# Antibody Fv mutations against a DUF3572 domain-containing protein

Target, a DUF3572 domain-containing protein from Alphaproteobacteria: MTPHSAEIFALEALAWMAQDEDVLSLFLNASGSSVADLKAQAQSSEFLLAVLDFILLEDQWVLDCAEACHCDPNMIGLARQALPGGAIVHWT

Starting Fv, numbered sequentially along each chain: VH: EVQLVQSGAEVKKPGESLKISCKGSGYNFTRYAMGWVRQMPGKGLEWMGMIDLRKDKLYYSEKFKVQVTISADKSISTAYLQWSSLKASDTAMYYCARGTIRLKYGLDYWGQGTLVTVSS VL: DIVMTQTPLSLSVTPGQPASISCRSSQSVEGLLDINLLHWYLQKPGQSPQLLIYEASNRFSGVPDRFSGSGSGTDFTLKISRVEAEDVGVYYCMQNYETPFTFGQGTKVEIK

Folding the sequences together gives this model.
């Protein structure tokens, strides 16, 4: 998976999350982001990494996102690793 | 292929109960919503409500909230629309339609419709 | 509730000629990420509705490219570049920006 295709996928995952009012609300609270930040930061790989990391917190969200994006659930983790700055992260 | 198959036409009298069904196949039933749409004879489409099968959450149009009950049985991939006491004004075509999260519960695939006729 | 107003309510078209249907919402149906939560359906005679255009401008699977949608916010248009006999029926716009989801009144398209 290339960085470019990972960015395209992450934008699709963001679009899914933005249309799921419960998941979106939890993301905004956890990240300290506002609704305005979604569009403003959609070009930021750091923000897209935060979106994918948040989805990966819950198996249910991973499954729902994958269904909405018509992909294998493993795609979310692969895209997370392929994004610019995504190769190594402290998972604590 | 996605298919929504509805139960057959019904002829009822006022005051009778009715439960009509919509069986989804060809997709992961529990990852979507199922909506219900009424079309009165010669009239347009009216959204009645939906069930989000992921969250087990019900949404009703206020017009229909006390008129009908929406439910589902996930074990047989079937959604239901139910009246406890039918009125002649309930005579209409009733469609089920699948709501996808990708479209914020926008309706992508539709059942064939169930004609309900209520007359004395 | 968001009121969806379609114009015209009836349209009689010579085969091969273009058709245009307007849908106006009583408030913006533009959601997050500039996504317009406005969809177009066709109900052919004796059939259930079918999705044509989702999110204002995207054709659904299997929909011919003579159908196109445009607009944003409160004003939306469905265009058929060359009307064919199989395009007859009633066209509806629907918003799902908020519950209850609401449809326009319908536009009946007939062949002259």
């Amino acid at each position: 998976m290339t960085p470019h295709s990972a960015e395209i996928f992450a934008l699709e995952a963001l679009a899914w999350m933005a249309q799921d009012e419960d998941v979106l609300s939890l993301f905004l609270n956890a990240s300290g982001s506002s609704v305005a930040d979604l569009k403003a930061q959609a070009q930021s790989s750091e923000f897209l990494l935060a979106v994918l990391d948040f989805i990966l917190l819950e198996d249910q969200w991973v499954l729902d996102c994958a269904e909405a994006c018509h992909c294998d659930p493993n795609m979310i983790g692969l895209a997370r690793q392929a994004l610019p700055g995504g190769a190594i992260v402290h998972w604590t | 292929e996605v298919q929504l198959v509805q139960s057959g036409a019904e002829v009822k009298k006022p005051g009778e109960s009715l439960k009509i069904s919509c069986k989804g196949s060809g997709y992961n039933f529990t990852r979507y919503a199922m909506g219900w749409v009424r079309q009165m004879p010669g009239k347009g489409l009216e959204w009645m409500g939906m069930i989000d099968l992921r969250k087990d959450k019900l949404y009703y149009s206020e017009k229909f909230k006390v008129q009908v009950t929406i439910s589902a049985d996930k074990s047989i991939s079937t959604a239901y629309l139910q009246w406890s006491s039918l009125k002649a004004s309930d005579t209409a075509m009733y469609y089920c339609a699948r709501g996808t999260i990708r479209l914020k519960y926008g309706l992508d695939y539709w059942g064939q419709g169930t004609l309900v006729t209520v007359s004395s | 509730d968001i009121v969806m107003t379609q114009t015209p309510l009836s349209l009689s078209v010579t085969p091969g000629q273009p058709a245009s249907i307007s849908c106006r919402s009583s408030q913006s149906v533009e959601g997050l990420l500039d996504i317009n939560l406005l969809h177009w359906y066709l109900q052919k005679p004796g059939q259930s509705p079918q999705l044509l255009i989702y999110e204002a401008s995207n054709r659904f699977s299997g929909v011919p490219d003579r159908f196109s949608g445009s607009g944003s916010g409160t004003d939306f248009t469905l265009k058929i570049s060359r009307v064919e006999a199989e395009d007859v029926g009633v066209y509806y716009c629907m918003q799902n920006y908020e519950t209850p989801f609401t449809f326009g009144q319908g536009t009946k398209v007939e062949i002259k």

All structures and effects on binding described here were computed, not measured.

## VH N28->R

VH N28, in CDR-H1, only grazed target E67. Against the parent sequence, the arginine mutant was predicted to bind better. VH R28 formed salt bridges with target D64 and E67, hydrogen-bonded to Q60 and the L63 backbone, and lay against L63. Its length and positive charge probably suited this acidic helix. The mutation was carried forward.

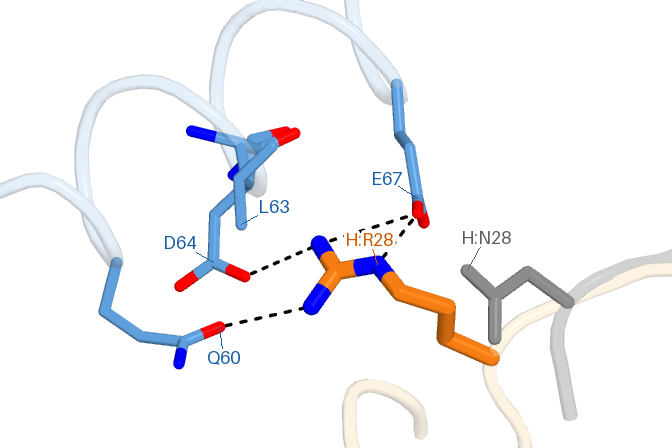
VH N28->R, with the old side chain gray, the new one orange, and target Q60, L63, D64 and E67 blue. Each close-up shows one of several predicted models, with close polar atoms joined by dashes; the text follows the consensus of the predictions, so the two can differ.

## VH K104->Y and VL L37->Q

VH K104 (CDR-H3) rested against target Q19, which VL L37 (CDR-L1) brushed. Compared with the parent sequence, the pair was predicted to reduce affinity greatly and was dropped. No reliable complex emerged, so the effects of the two mutations could not be separated.

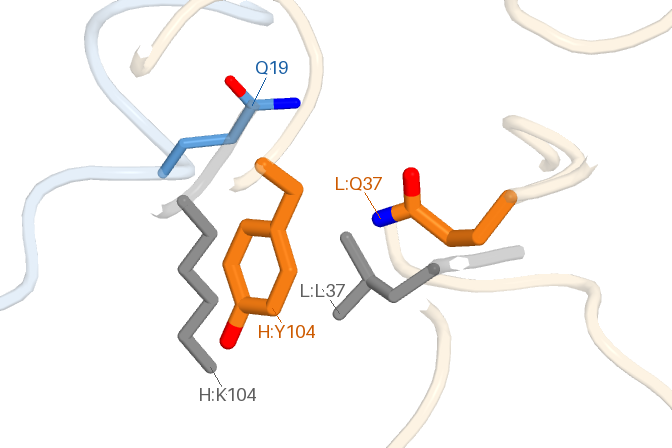
VH K104->Y and VL L37->Q near target Q19.

## VL D34->L

VL D34, in CDR-L1, lay against target K39 and formed a salt bridge with it. Had leucine been adopted, the predicted hold on the target would have been far weaker. The mutant could not be placed with confidence, plausibly because leucine offered the lysine no opposite charge.

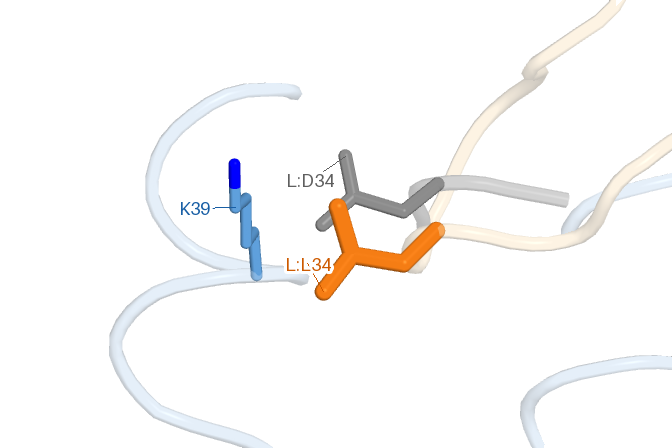
VL D34->L near target K39.

## VH R31->H

VH R31, in CDR-H1, hydrogen-bonded to target Q60 and paired with the charge of D64. Introduced into the parent sequence, histidine produced a large loss in predicted binding and was rejected. Its contacts were uncertain, but this shorter, mostly neutral side chain probably could not sustain the salt bridge.

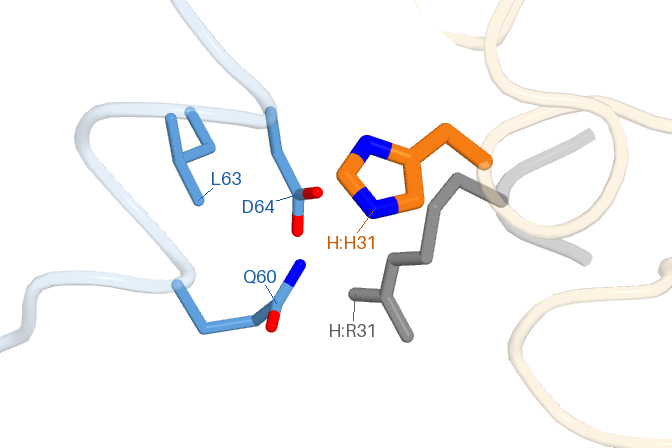
VH R31->H with target Q60, L63 and D64.

## VH R28->T

VH R28 engaged target Q60, L63, D64 and E67. The prediction for threonine versus the parent sequence was worse binding, so arginine stayed. VH T28 only skimmed target E67, and VH R31 lost its hold on target Q60. Threonine apparently lacked the reach and charge for this helix.

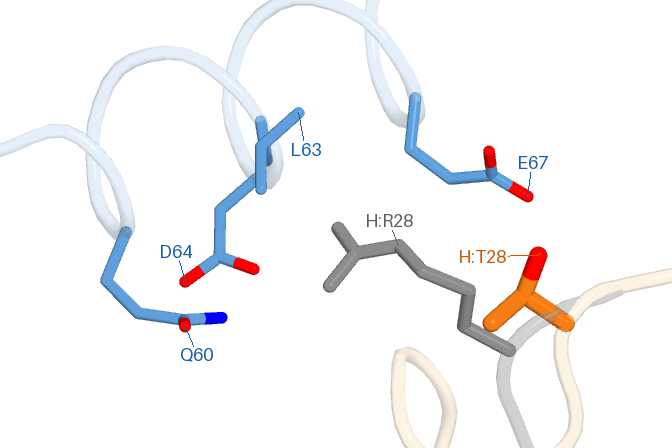
VH R28->T with target Q60, L63, D64 and E67.

## VH I101->K

VH I101, in CDR-H3, sat against target D20. Relative to the parent sequence, lysine was predicted to lower affinity sharply and was discarded. No dependable structure explained why, but a nearby acid was evidently not enough to make a positive charge useful.

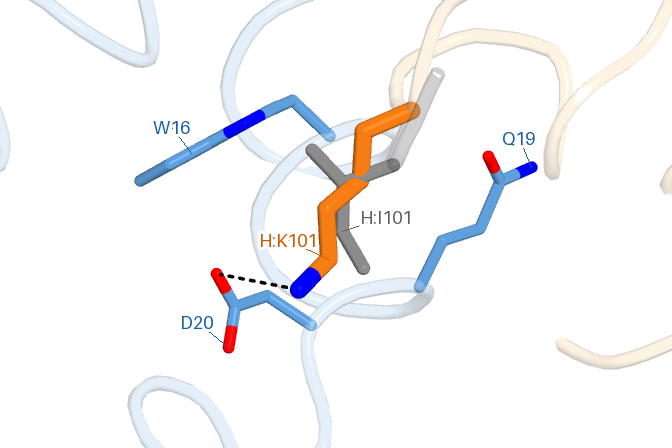
VH I101->K with target W16, Q19 and D20.

## VH R28->L and VH R102->K

VH R28 held the acidic helix, while VH R102 (CDR-H3) formed a salt bridge with target E12 and touched W16 and A68. If adopted, these mutations were expected to weaken binding, and neither was kept. VH L28 merely leaned on target E67, and VH K102 retained only target A68. Lost salt bridges at either site could have been responsible.

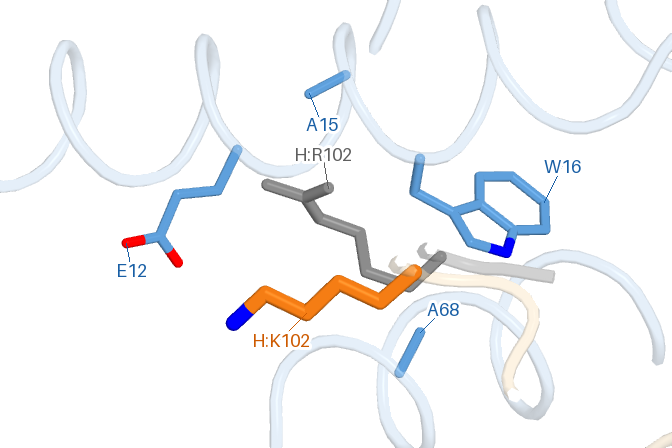
VH R102->K with target E12, A15, W16 and A68.

## VH R102->H and VL L33->F

VH R102 paired with target E12, and VL L33 (CDR-L1) nestled among target L14, A18, L38 and K39. Placed in the parent sequence, the mutations caused a large computed loss in binding and were dropped. The binding mode was unclear. Histidine may have missed the acid, or phenylalanine may have crowded the largely hydrophobic patch.

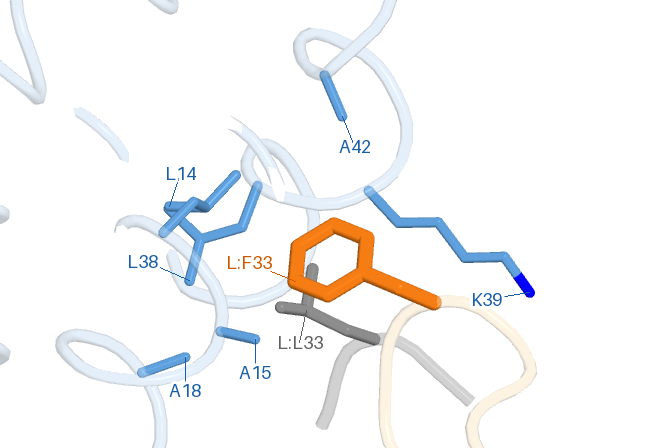
VL L33->F with target L14, A15, A18, L38, K39 and A42.

## VH Y32->S and VL L32->I

VH Y32 (CDR-H1) hydrogen-bonded to target E67, and VL L32 (CDR-L1) lightly touched target A18, L24 and V35. Set against the parent sequence, this mutant had better predicted binding, and both mutations were carried forward.

VH S32 made no lasting contact, but VL I32 settled against target V35. VH R28 gained packing with target D64, while VH R31 lost its hydrogen bond to target Q60. Closer packing may have outweighed the lost hydrogen bonds, though neither mutation could be credited alone.

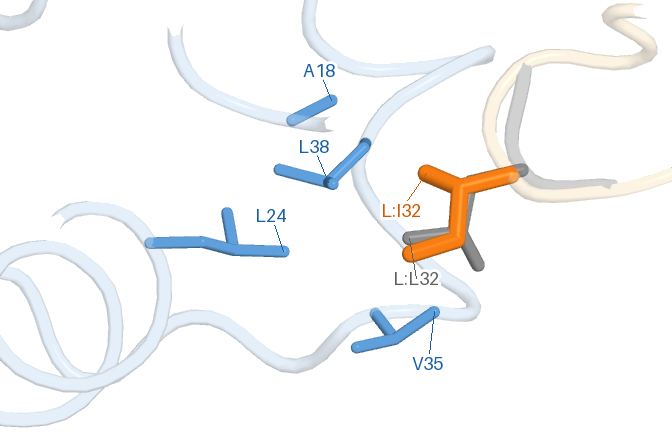
VL L32->I with target A18, L24, V35 and L38.

## VH M34->I and VL L37->Q

VH M34 (CDR-H1) had no stable contact with the target, and VL L37 grazed target Q19. Compared with the parent sequence, the mutant was predicted to have far lower affinity and was rejected. The new residues were as peripheral as the old, but CDR-H3 contacts changed: VH R102 traded target A15 and A68 for Q19, which VH K104 lost. The damage may therefore have been indirect.

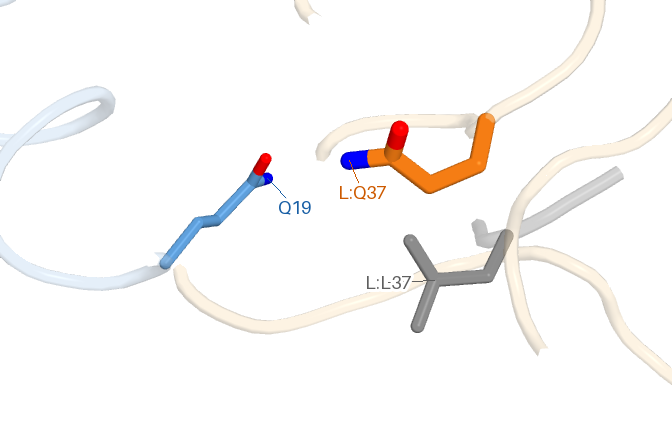
VL L37->Q near target Q19.

## VH T30->N and VL N36->Q

Neither VH T30 (CDR-H1) nor VL N36 (CDR-L1) touched the target consistently. With both mutations adopted, the target was expected to be held more tightly, and this mutant became the parent sequence. The new residues also stayed off the target. VH R28 gained packing against target E67, but the contacts otherwise left the improvement unexplained.

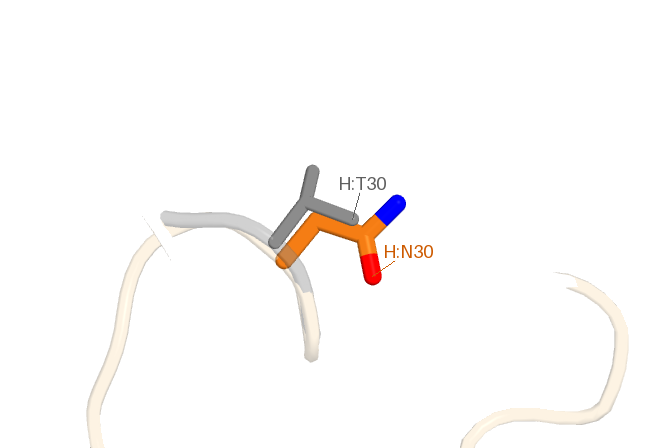
VH T30->N, with no target residue close enough to draw.

## VH R28->N and VL I32->L

These mutations restored the starting residues where VH R28 gripped the acidic helix and VL I32 met target V35. In the parent sequence they produced a large loss in predicted binding, and neither was kept. VL L32 still reached target A18 and V35, whereas VH N28 hardly met target E67. This suggested the lost arginine as the main cause, without isolating it.

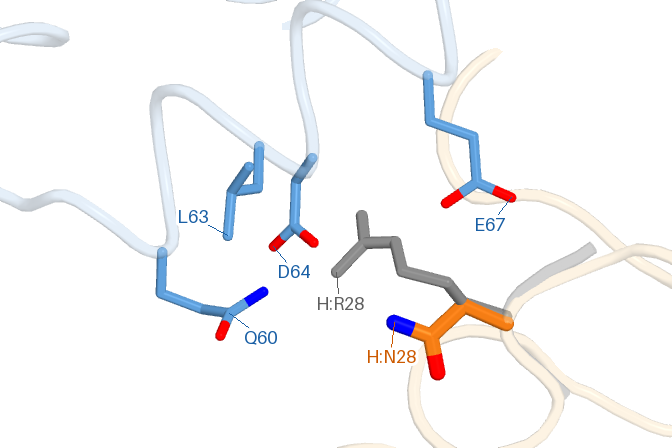
VH R28->N with target Q60, L63, D64 and E67.

## VH R31->S and VL L33->W

VH R31 contacted target Q60 and D64, and VL L33 occupied the patch around target L14 and L38. Versus the parent sequence, the mutant was predicted to be far worse and was discarded. It gave no trustworthy structure. Serine could not form the salt bridge, and tryptophan may have been too bulky for the patch.

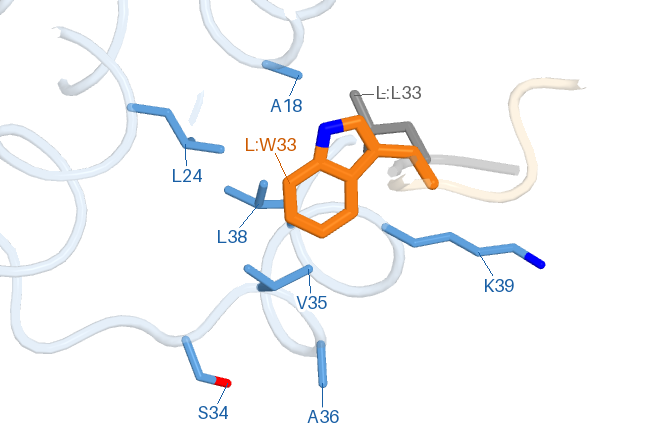
VL L33->W laid onto the parent's pose, with target A18, L24, V35, L38 and K39.

## VH M34->I

VH M34, which made no persistent target contact, was now mutated alone. Compared with the parent sequence, isoleucine was predicted to leave affinity about the same, and methionine was retained. VH I34 also stayed clear of the target. By inference, VL L37->Q probably drove the loss when the two were combined, although the parent had since changed slightly.

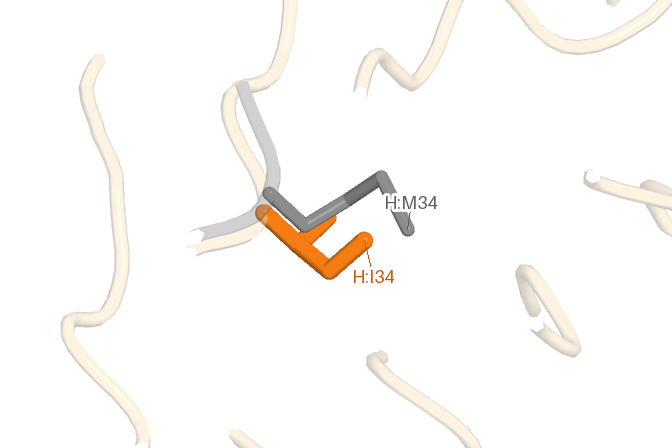
VH M34->I, with no target residue close enough to draw.

## VH R28->W and VH R102->A

VH R28 formed salt bridges with target D64 and E67, as did VH R102 with target E12. Had this pair been adopted, the modelled hold on the target would have been much weaker. The complex could not be modelled reliably, perhaps because both CDR-H1 and CDR-H3 had lost a charged anchor.

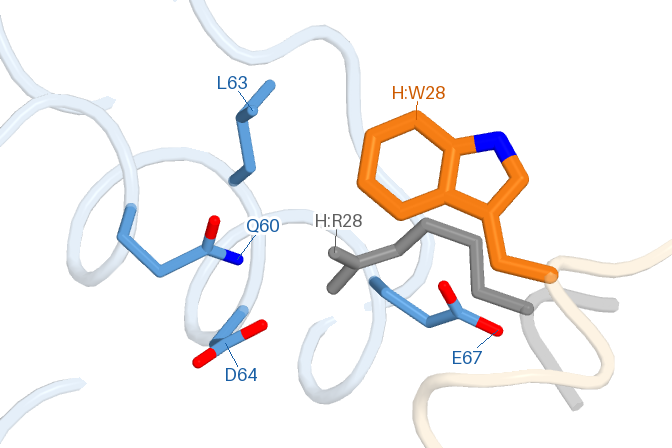
VH R28->W with target Q60, L63, D64 and E67.

## VH R28->E

VH R28 lay along target Q60, L63, D64 and E67. Introduced into the parent sequence, glutamate produced a large drop in computed binding and was rejected. VH E28 scarcely reached target E67, the Fv shifted, and VH R31 left target Q60. Repulsion from the target's acidic side chains was a likely cause.

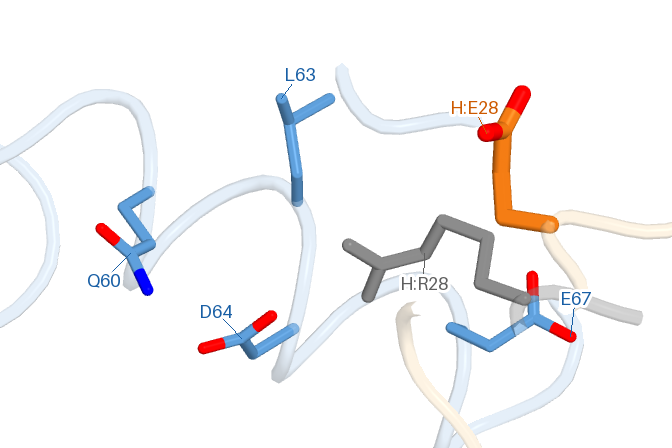
VH R28->E with target Q60, L63, D64 and E67.

## VH R28->N and VH I101->F

VH R28 bridged target D64 and E67, and VH I101 rested on target D20. Against the parent sequence, predicted binding was far worse, and the mutant was dropped. VH N28 kept packing and a backbone hydrogen bond with target E67 but no salt bridge, while VH F101 only brushed target W16 and Q19. New contacts elsewhere, including a salt bridge from VH R54 to target D64, apparently did not compensate.

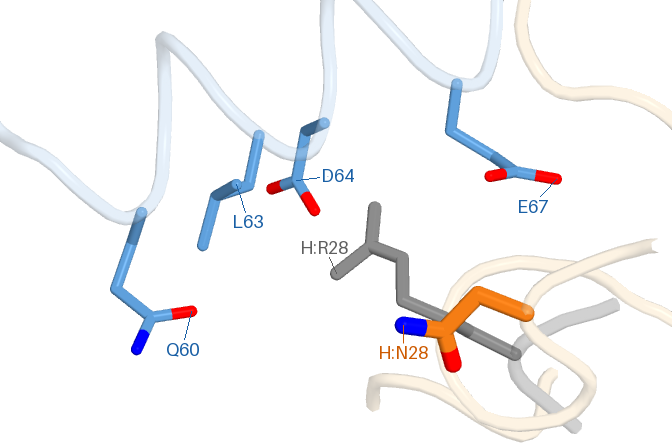
VH R28->N with target Q60, L63, D64 and E67.

## VH R54->S

VH R54, in CDR-H2, formed a salt bridge with target D20. Compared with the parent sequence, serine was predicted to reduce affinity greatly and was not kept. VH S54 made no lasting contact, so the missing charge pair probably explained the loss.

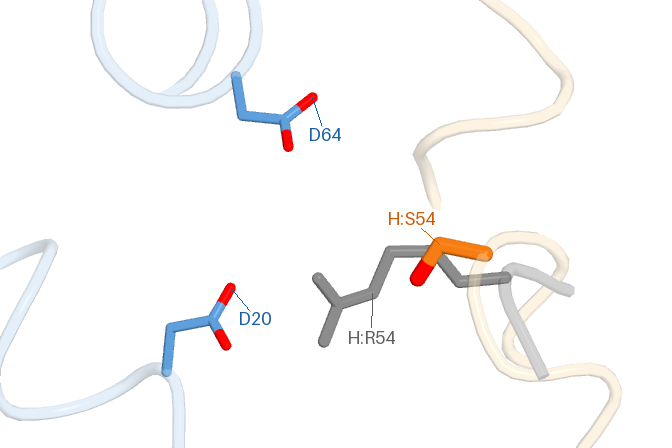
VH R54->S with target D20 and D64.

## Final sequence

The best design carried VH N28->R, T30->N and Y32->S, with VL L32->I and N36->Q. It was predicted to bind far better than the starting Fv, and its interface was modelled with moderate confidence.

Final Fv: VH: EVQLVQSGAEVKKPGESLKISCKGSGYRFNRSAMGWVRQMPGKGLEWMGMIDLRKDKLYYSEKFKVQVTISADKSISTAYLQWSSLKASDTAMYYCARGTIRLKYGLDYWGQGTLVTVSS VL: DIVMTQTPLSLSVTPGQPASISCRSSQSVEGILDIQLLHWYLQKPGQSPQLLIYEASNRFSGVPDRFSGSGSGTDFTLKISRVEAEDVGVYYCMQNYETPFTFGQGTKVEIK

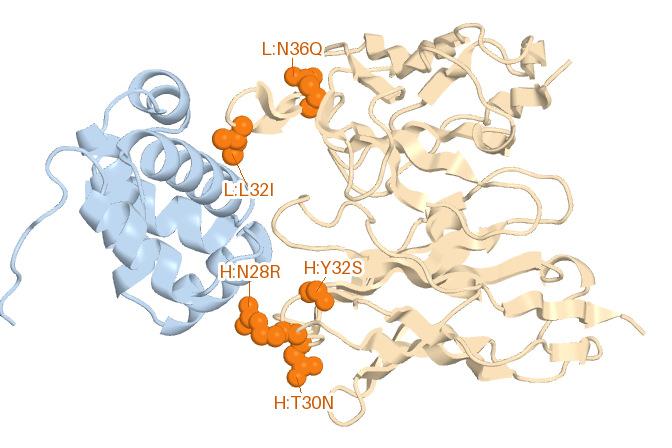
The final complex, with the target pale blue, the Fv pale orange and the mutated side chains as orange spheres.

## What the predictions favored

The predictions favored long, positive VH side chains facing the target's acids: VH R28 at target D64 and E67, VH R31 at target D64, and VH R54 at target D20. Single mutations supported arginine at each. VH R102 paired with target E12 but was mutated only in combination, and VH K55, paired with target D22, went untested.

In CDR-L1, the favored pattern was aliphatic residues beside an acid: VL I32 on target V35, VL L33 among target L14, A18 and L38, and VL D34 opposite target K39.

Changes to avoid were neutral or acidic replacements for those arginines, loss of the VL D34 charge, lysine in place of VH I101, and probably glutamine in place of VL L37. Aromatic replacements for VL L33, VH I101 and VH K104 appeared only in double mutants with poor predicted binding, so they remained suspect rather than ruled out.